A protein surface rich in charged and polar groups is already well served by water. A binder must replace the hydrogen bonds it displaces and make good use of whatever nonpolar surface is available. The site considered here, on the UV damage repair endonuclease UvsE from Bacillota, poses this problem with a short stretch of helix flanked by largely polar loops.

The target sequence is: MSTNIKRRLVIENDEKNYTINDVLLISSKIGIPVVFDNLHHEINGDNSDIKEIILKCRKTWREKDGLQKIHYSQQAKGKKVGKHSDTIEPKTFLNFLKKIKGIDLDIMFEVKDKNISVEKIHDILKNKAHV

The binder is a nanobody, numbered sequentially along its chain, and it starts as: QVQLQESGGGLVQAGGSLRLSCAASGTDVGTISMGWYRQAPGKQREWVAGIYSSGSTNYADFVKGRFTISRDNAKNTVFLQMNSLKPEDTAVYYCNRLLYEEDIEKAPWGKGTQVTVSS

The two are predicted to dock like this:
């Protein structure tokens, strides 16, 4: 599984300067796919519905760009606003998945223990499917 | 237009409790991230607690389990329950949308609500 750096530029809503709507406007002018970042939007975003945002971002991804990607992280407990947690708390993430049900996309965890968090979520989903 | 009004401050003895309210209009507190901040005399305004749009909560280290942030979406209000108050908690308390540290100074602020903790 390669990708992706060689594929080209993407643009992402950031914590300070560019909201998701700003980068969607830029994308409409220059044709670059948009990556949605949940924590940046959670802190410095508007009241927009997350599913609607992700569907708008999906329109910026052409077939040649591959499957839409988003970045997902959670706030580190007790740390300054915007600091990423080291790991993913499953209940909060599963609630996020419910909000975006039915959308086919890649979720990139931006946490220190990435592989551990991926396996933790995977095990929870398997157990719910077979109980 | 977004309007936020803080209330619930007062004079309380050390060890006491207060519940602050932040009534909002022009925005839905259930869909955005909200925070409490405070400014003591001679100090800069500092973050106290946050409730994220996801429902997760976060607190500054000095809180040490004494405060709880919550919201009531039906009343469009955010609360800060403050227990085990100490004289060093004396400050004007403000609510706002959740802000990054570098944005605190630049943001618009209301009048706040005074909390005074006597020894």
């Amino acid at each position: 599984m390669s990708t992706n750096i060689k594929r080209r530029l993407v643009i992402e809503n950031d914590e300070k300067n560019y909201t998701i709507n700003d980068v969607l406007l830029i994308s409409s002018k220059i044709g670059i796919p948009v990556v949605f970042d949940n924590l940046h939007h959670e802190i410095n975003g508007d009241n927009s519905d997350i599913k609607e945002i992700i569907l708008k971002c999906r329109k910026t991804w052409r077939e040649k760009d591959g499957l839409q990607k988003i970045h997902y992280s959670q706030q580190a407990k007790g740390k300054k606003v915007g600091k990423h947690s080291d790991t993913i708390e499953p209940k909060t993430f599963l609630n996020f998945l419910k909000k975006i049900k039915g959308i086919d996309l890649d979720i990139m965890f931006e946490v220190k223990d990435k592989n551990i968090s991926v396996e933790k979520i995977h095990d929870i989903l398997k157990n719910k499917a077979h109980v | 237009q977004v309007q936020l009004q803080e209330s619930g401050g007062g004079l309380v003895q050390a060890g006491g409790s207060l519940r602050l309210s932040c009534a909002a209009s022009g925005t839905d507190v259930g869909t955005i991230s909200m925070g409490w901040y405070r400014q003591a005399p001679g100090k800069q305004r500092e973050w106290v607690a946050g409730i994220y749009s996801s429902g997760s909560t976060n607190y500054a280290d000095f809180v040490k389990g004494r405060f709880t942030i919550s919201r009531d979406n039906a009343k469009n209000t955010v609360f800060l329950q403050m227990n085990s108050l100490k004289p060093e908690d004396t400050a004007v308390y403000y609510c706002n949308r959740l802000l990054y540290e570098e944005d605190i100074e630049k943001a618009p602020w209301g009048k706040g609500t005074q909390v005074t903790v006597s020894s």

All structures and binding outcomes described here come from computational prediction, not from measurement. Each mutant is compared with its parent, the best design up to that point.

## Mutant 1: Y52K+L98I

Introduced into the parent, Y52K+L98I produces a large loss in predicted binding. The binder's Y52, in CDR2, lies against the target's E42, I43 and Q75 and hydrogen-bonds to Q75, while L98, in CDR3, rests on the target's V81. Lysine replaces a flat ring with a flexible, charged chain, and isoleucine moves a branch closer to the backbone. The mutant has no reliable bound pose, and the two effects cannot be separated.

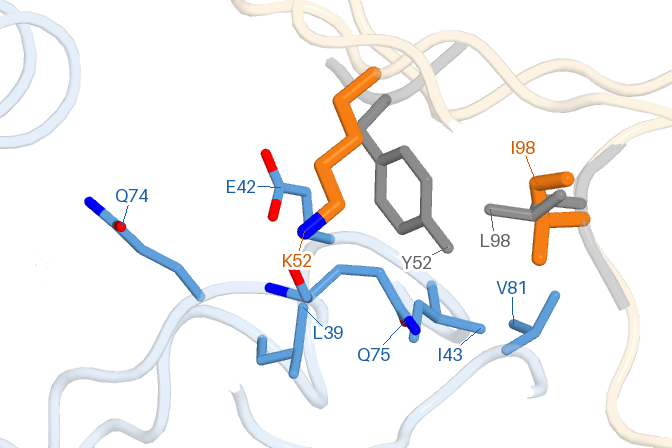
Y52K+L98I is laid onto the parent's pose near the target's E42, I43, Q75 and V81, with old side chains gray, new ones orange and target residues blue. Dashes in these pictures mark polar contacts in a single prediction; the text goes by what most predictions agree on, which may be fewer bonds.

## Mutant 2: Y52F

Y52F greatly weakens predicted binding. Phenylalanine keeps the ring but lacks the hydroxyl that can hydrogen-bond to the target's Q75, and no convincing complex emerges. This particular parent may depend on that bond to hold its position.

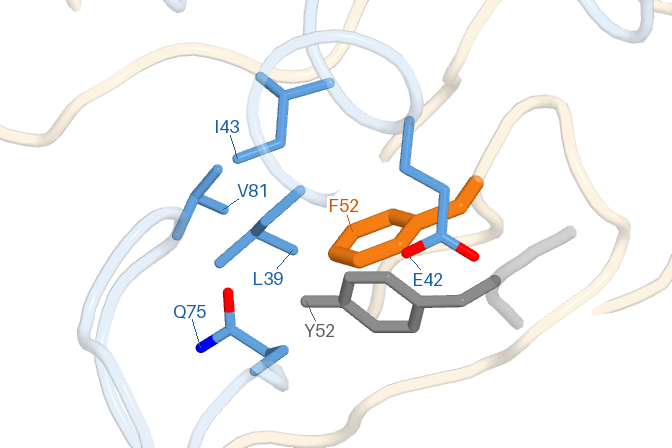
Y52F is shown with the target's L39, E42, I43 and Q75.

## Mutant 3: S33N+Y52F

If S33N+Y52F is applied to the binder, binding is expected to fall sharply. The binder's S33, in CDR1, hydrogen-bonds to the backbone of the target's E42 in the parent, but the mutant cannot be placed with confidence. Since Y52F alone has the same result, this shows only that asparagine does not compensate.

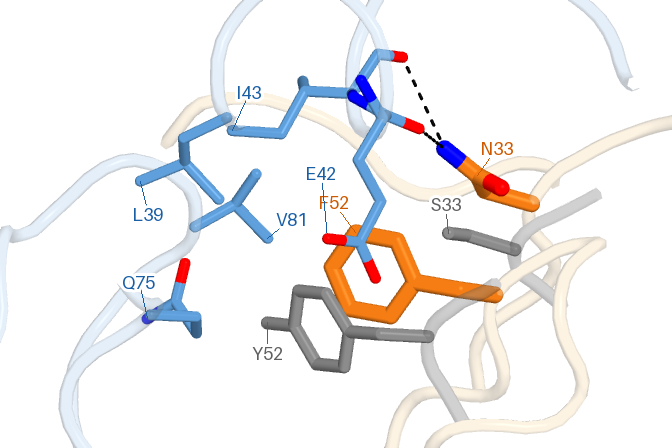
S33N+Y52F is shown with the target's E42, I43 and Q75.

## Mutant 4: D103M

The change D103M is made to the binder, and the predicted outcome is an improvement. In CDR3, D103 has no lasting contact with the target, whereas methionine just reaches the target's K16. The hydrocarbon stem of a lysine can accept a nonpolar neighbor, though so light a touch may not explain the whole gain. D103M is carried forward.

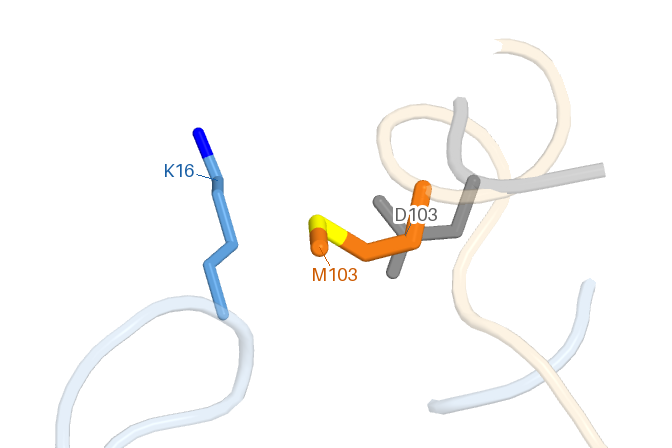
D103M is shown with the target's K16.

## Mutant 5: S53V+N58P

In the model, S53V+N58P appears to impair binding severely. Both positions are in CDR2. In the parent, S53 grazes the target's E42, while N58 lies against Q75 and hydrogen-bonds to the backbone of G78 and K79. Neither valine nor proline has a polar side chain, and proline also restricts the backbone. Losing the hold on that target loop is a plausible reason why no dependable pose remains, but neither change is tested alone.

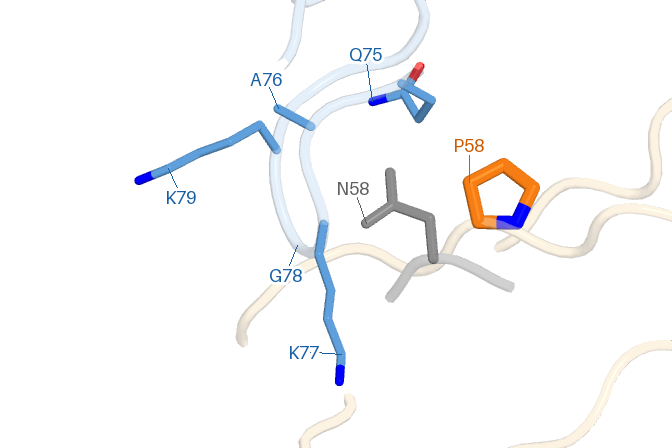
N58P is shown with the target's loop from Q75 to K79.

## Mutant 6: T31L

Next to the parent, the T31L mutant is predicted to bind worse. Leucine at this CDR1 position meets the target's N47, just as threonine does. Elsewhere, the binder's Y100 gains contact with K16, but both Y52 and Y100 lose the target's I43. The larger side chain may shift the binder away from one of the site's few nonpolar residues.

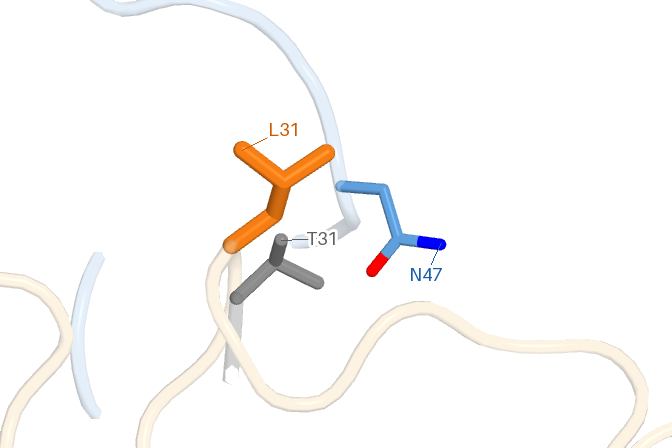
T31L is shown with the target's N47.

## Mutant 7: S33R

Introduced into the parent, S33R produces a steep loss in computed binding. Serine reaches the backbone of the target's E42 with a very short side chain. Arginine might seem a natural partner for the nearby acidic residues, yet it yields no credible pose, probably because there is too little room for it.

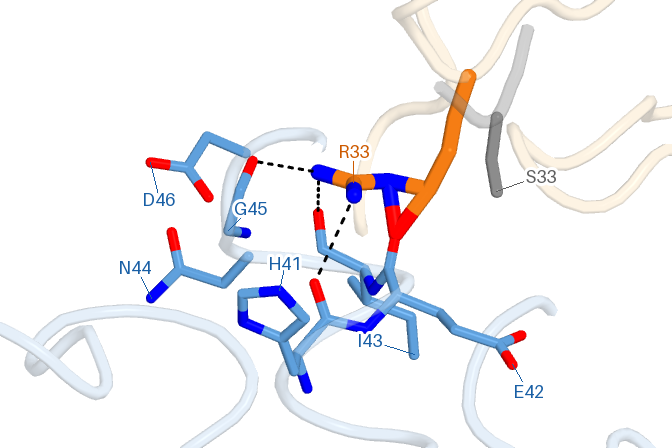
S33R is shown with the target's residues H41 to D46.

## Mutant 8: Y100P

Y100P improves predicted binding. The binder's Y100, in CDR3, spreads across the target's E15, I43, V81 and G82, whereas proline keeps only E15. The contacts alone do not explain the gain. Proline may stiffen the loop in a useful shape, or its compactness may let neighboring residues settle. Y100P is retained alongside D103M.

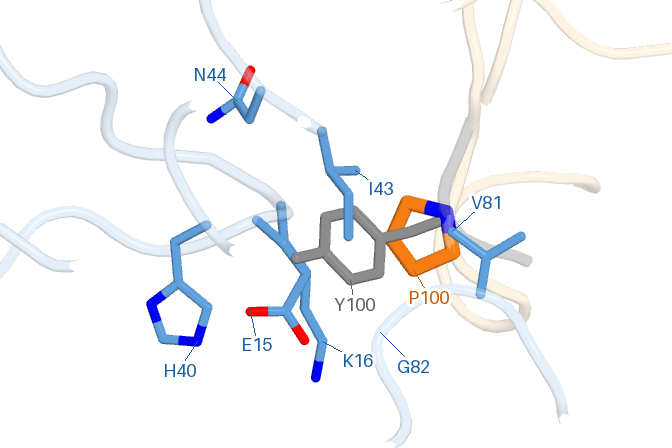
Y100P is shown with the target's E15, I43, V81 and G82.

## Mutant 9: Y52P

If Y52P is applied to the binder, predicted binding drops steeply. In this parent, Y52 rests on the target's E42 and Q75 and hydrogen-bonds to Q75. Proline offers neither the reach nor the broad face of tyrosine and may distort CDR2, which could explain why the complex becomes uncertain.

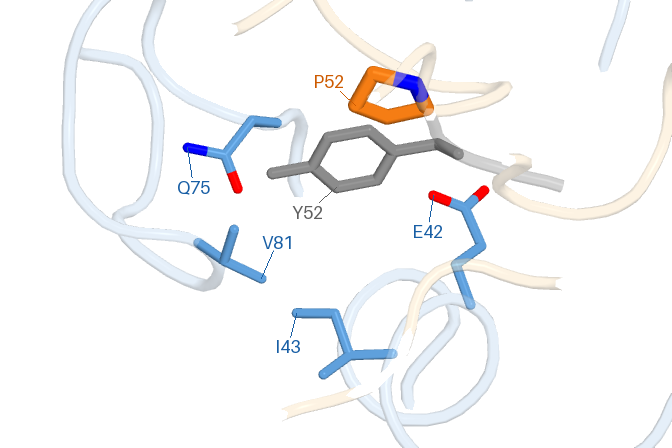
Y52P is shown with the target's E42, I43 and Q75.

## Mutant 10: L99V+A107L

Two changes are made to the binder, L99V+A107L, and the computed outcome is an improvement. Both lie in CDR3. Position 99 only brushes the target's V81 before and after, and position 107 has no persistent target contact in either form. The binder's N58, however, regains contact with the target's Q75. An indirect effect through loop shape is possible, and neither change can be credited alone. Both pass into the new parent.

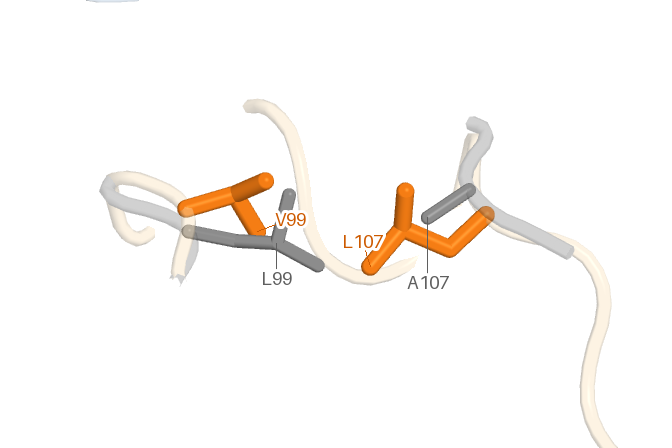
L99V+A107L is shown with no target residue close enough to be drawn.

## Mutant 11: Y52D

Y52D appears, in the prediction, to impair binding greatly. The tyrosine covers the target's E42, I43 and Q75, and with aspartate no trustworthy pose is found. The short side chain probably leaves I43 uncovered while bringing a negative charge close to E42.

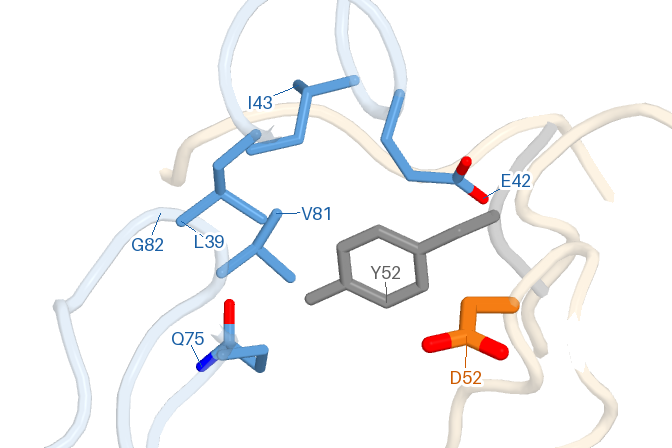
Y52D is shown with the target's E42, I43 and Q75.

## Mutant 12: L98I

Next to the parent, the L98I mutant is expected to bind less well. Both isomers lie against the target's V81, so no lost partner accounts for the decline. Branching next to the backbone may give a poorer fit or disturb CDR3. The change could also have contributed to the result of mutant 1, although the parents differ.

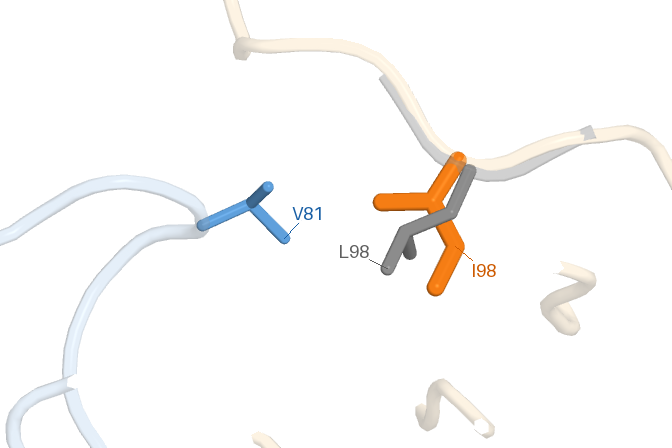
L98I is shown with the target's V81.

## Mutant 13: P100W

Introduced into the parent, P100W produces a large predicted loss in binding. Tryptophan keeps proline's contact with the target's E15 and also reaches K16, but the binder's E102 loses both its packing and its salt bridge with that lysine. The bulky ring seems to displace a more valuable partner. Proline thus fares better here than either aromatic residue.

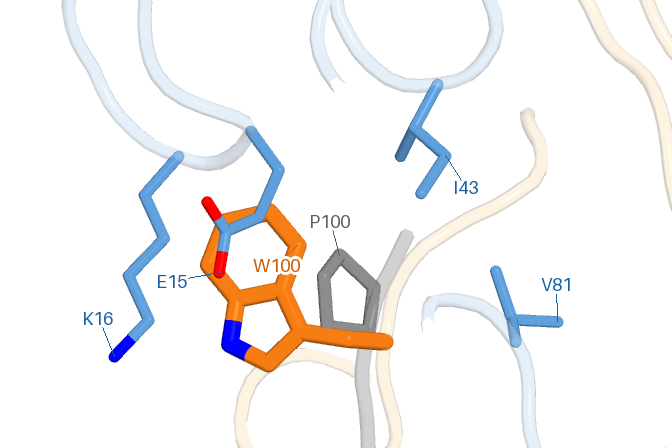
P100W is shown with the target's E15, K16, I43 and V81.

## Mutant 14: Y52F

Y52F has essentially no effect on predicted binding in this parent. Phenylalanine loses the hydrogen bond to the target's Q75, but stays against E42, I43 and Q75 and adds L39. The same change was very costly in mutant 2, and the two parents differ only in CDR3. The remodelled loop may steady the complex enough for the ring alone to suffice. With no gain, the parent keeps tyrosine.

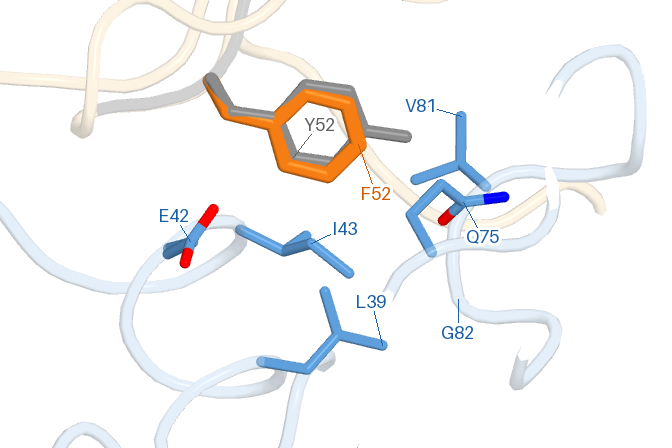
Y52F is shown with the target's L39, E42, I43 and Q75.

## Mutant 15: S33R+M103L

If S33R+M103L is applied to the binder, binding is predicted to go down sharply. In this parent, S33 sits against the target's I43 and hydrogen-bonds to its backbone, while M103 lies along K16. The mutant adopts no well-defined pose. Crowding by arginine is the likely cause, given mutant 7, so little can be concluded about leucine at 103.

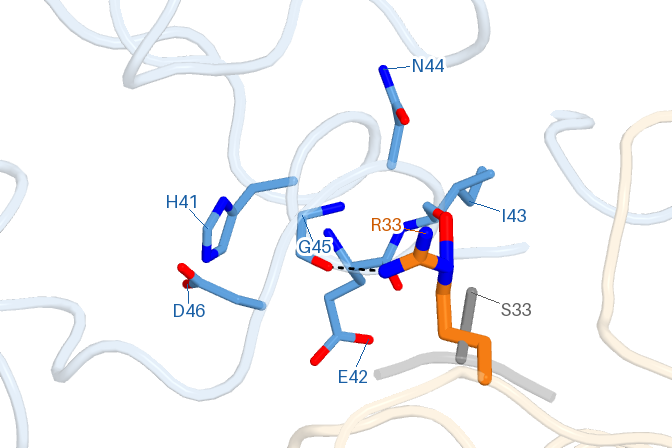
S33R is shown with the target's residues H41 to D46.

## What the site asks of a binder

The best design is mutant 10, which carries L99V+Y100P+D103M+A107L. It is predicted to bind far better than the starting nanobody, with a confidently modelled interface.

Its sequence is: QVQLQESGGGLVQAGGSLRLSCAASGTDVGTISMGWYRQAPGKQREWVAGIYSSGSTNYADFVKGRFTISRDNAKNTVFLQMNSLKPEDTAVYYCNRLVPEEMIEKLPWGKGTQVTVSS

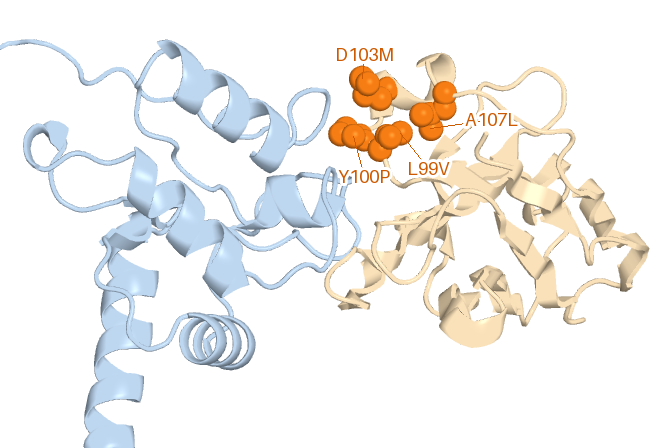
The final complex is shown with the target pale blue, the binder pale orange and the side chains that differ from the start as orange spheres.

The predictions favor an aromatic ring at binder position 52, over the target's E42, I43 and Q75. Tyrosine is the safer choice, as phenylalanine matches it only with the remodelled CDR3. Around the ring, they favor keeping small polar residues. In the final model, the binder's S33 bonds to the backbone of I43, S53 and S54 engage E42, and N58 holds the backbone of G78 and K79. The binder's G30 and T31 meet N47.

On the target's V81, the binder's framework residue W47 and L98 supply nonpolar cover, with leucine preferred to isoleucine. The rest of CDR3 fares best with a compact proline at 100 against E15, methionine at 103 along K16, and the V99 and L107 pair. The binder's E101 and E102, never varied, form salt bridges with the target's K80 and K16 respectively.

The predictions disfavor charge or proline at 52, arginine at 33, leucine at 31, large rings at 100, and S53V+N58P together. At this site, they favor side chains that fit without disturbing their neighbors over those that simply touch more of the target.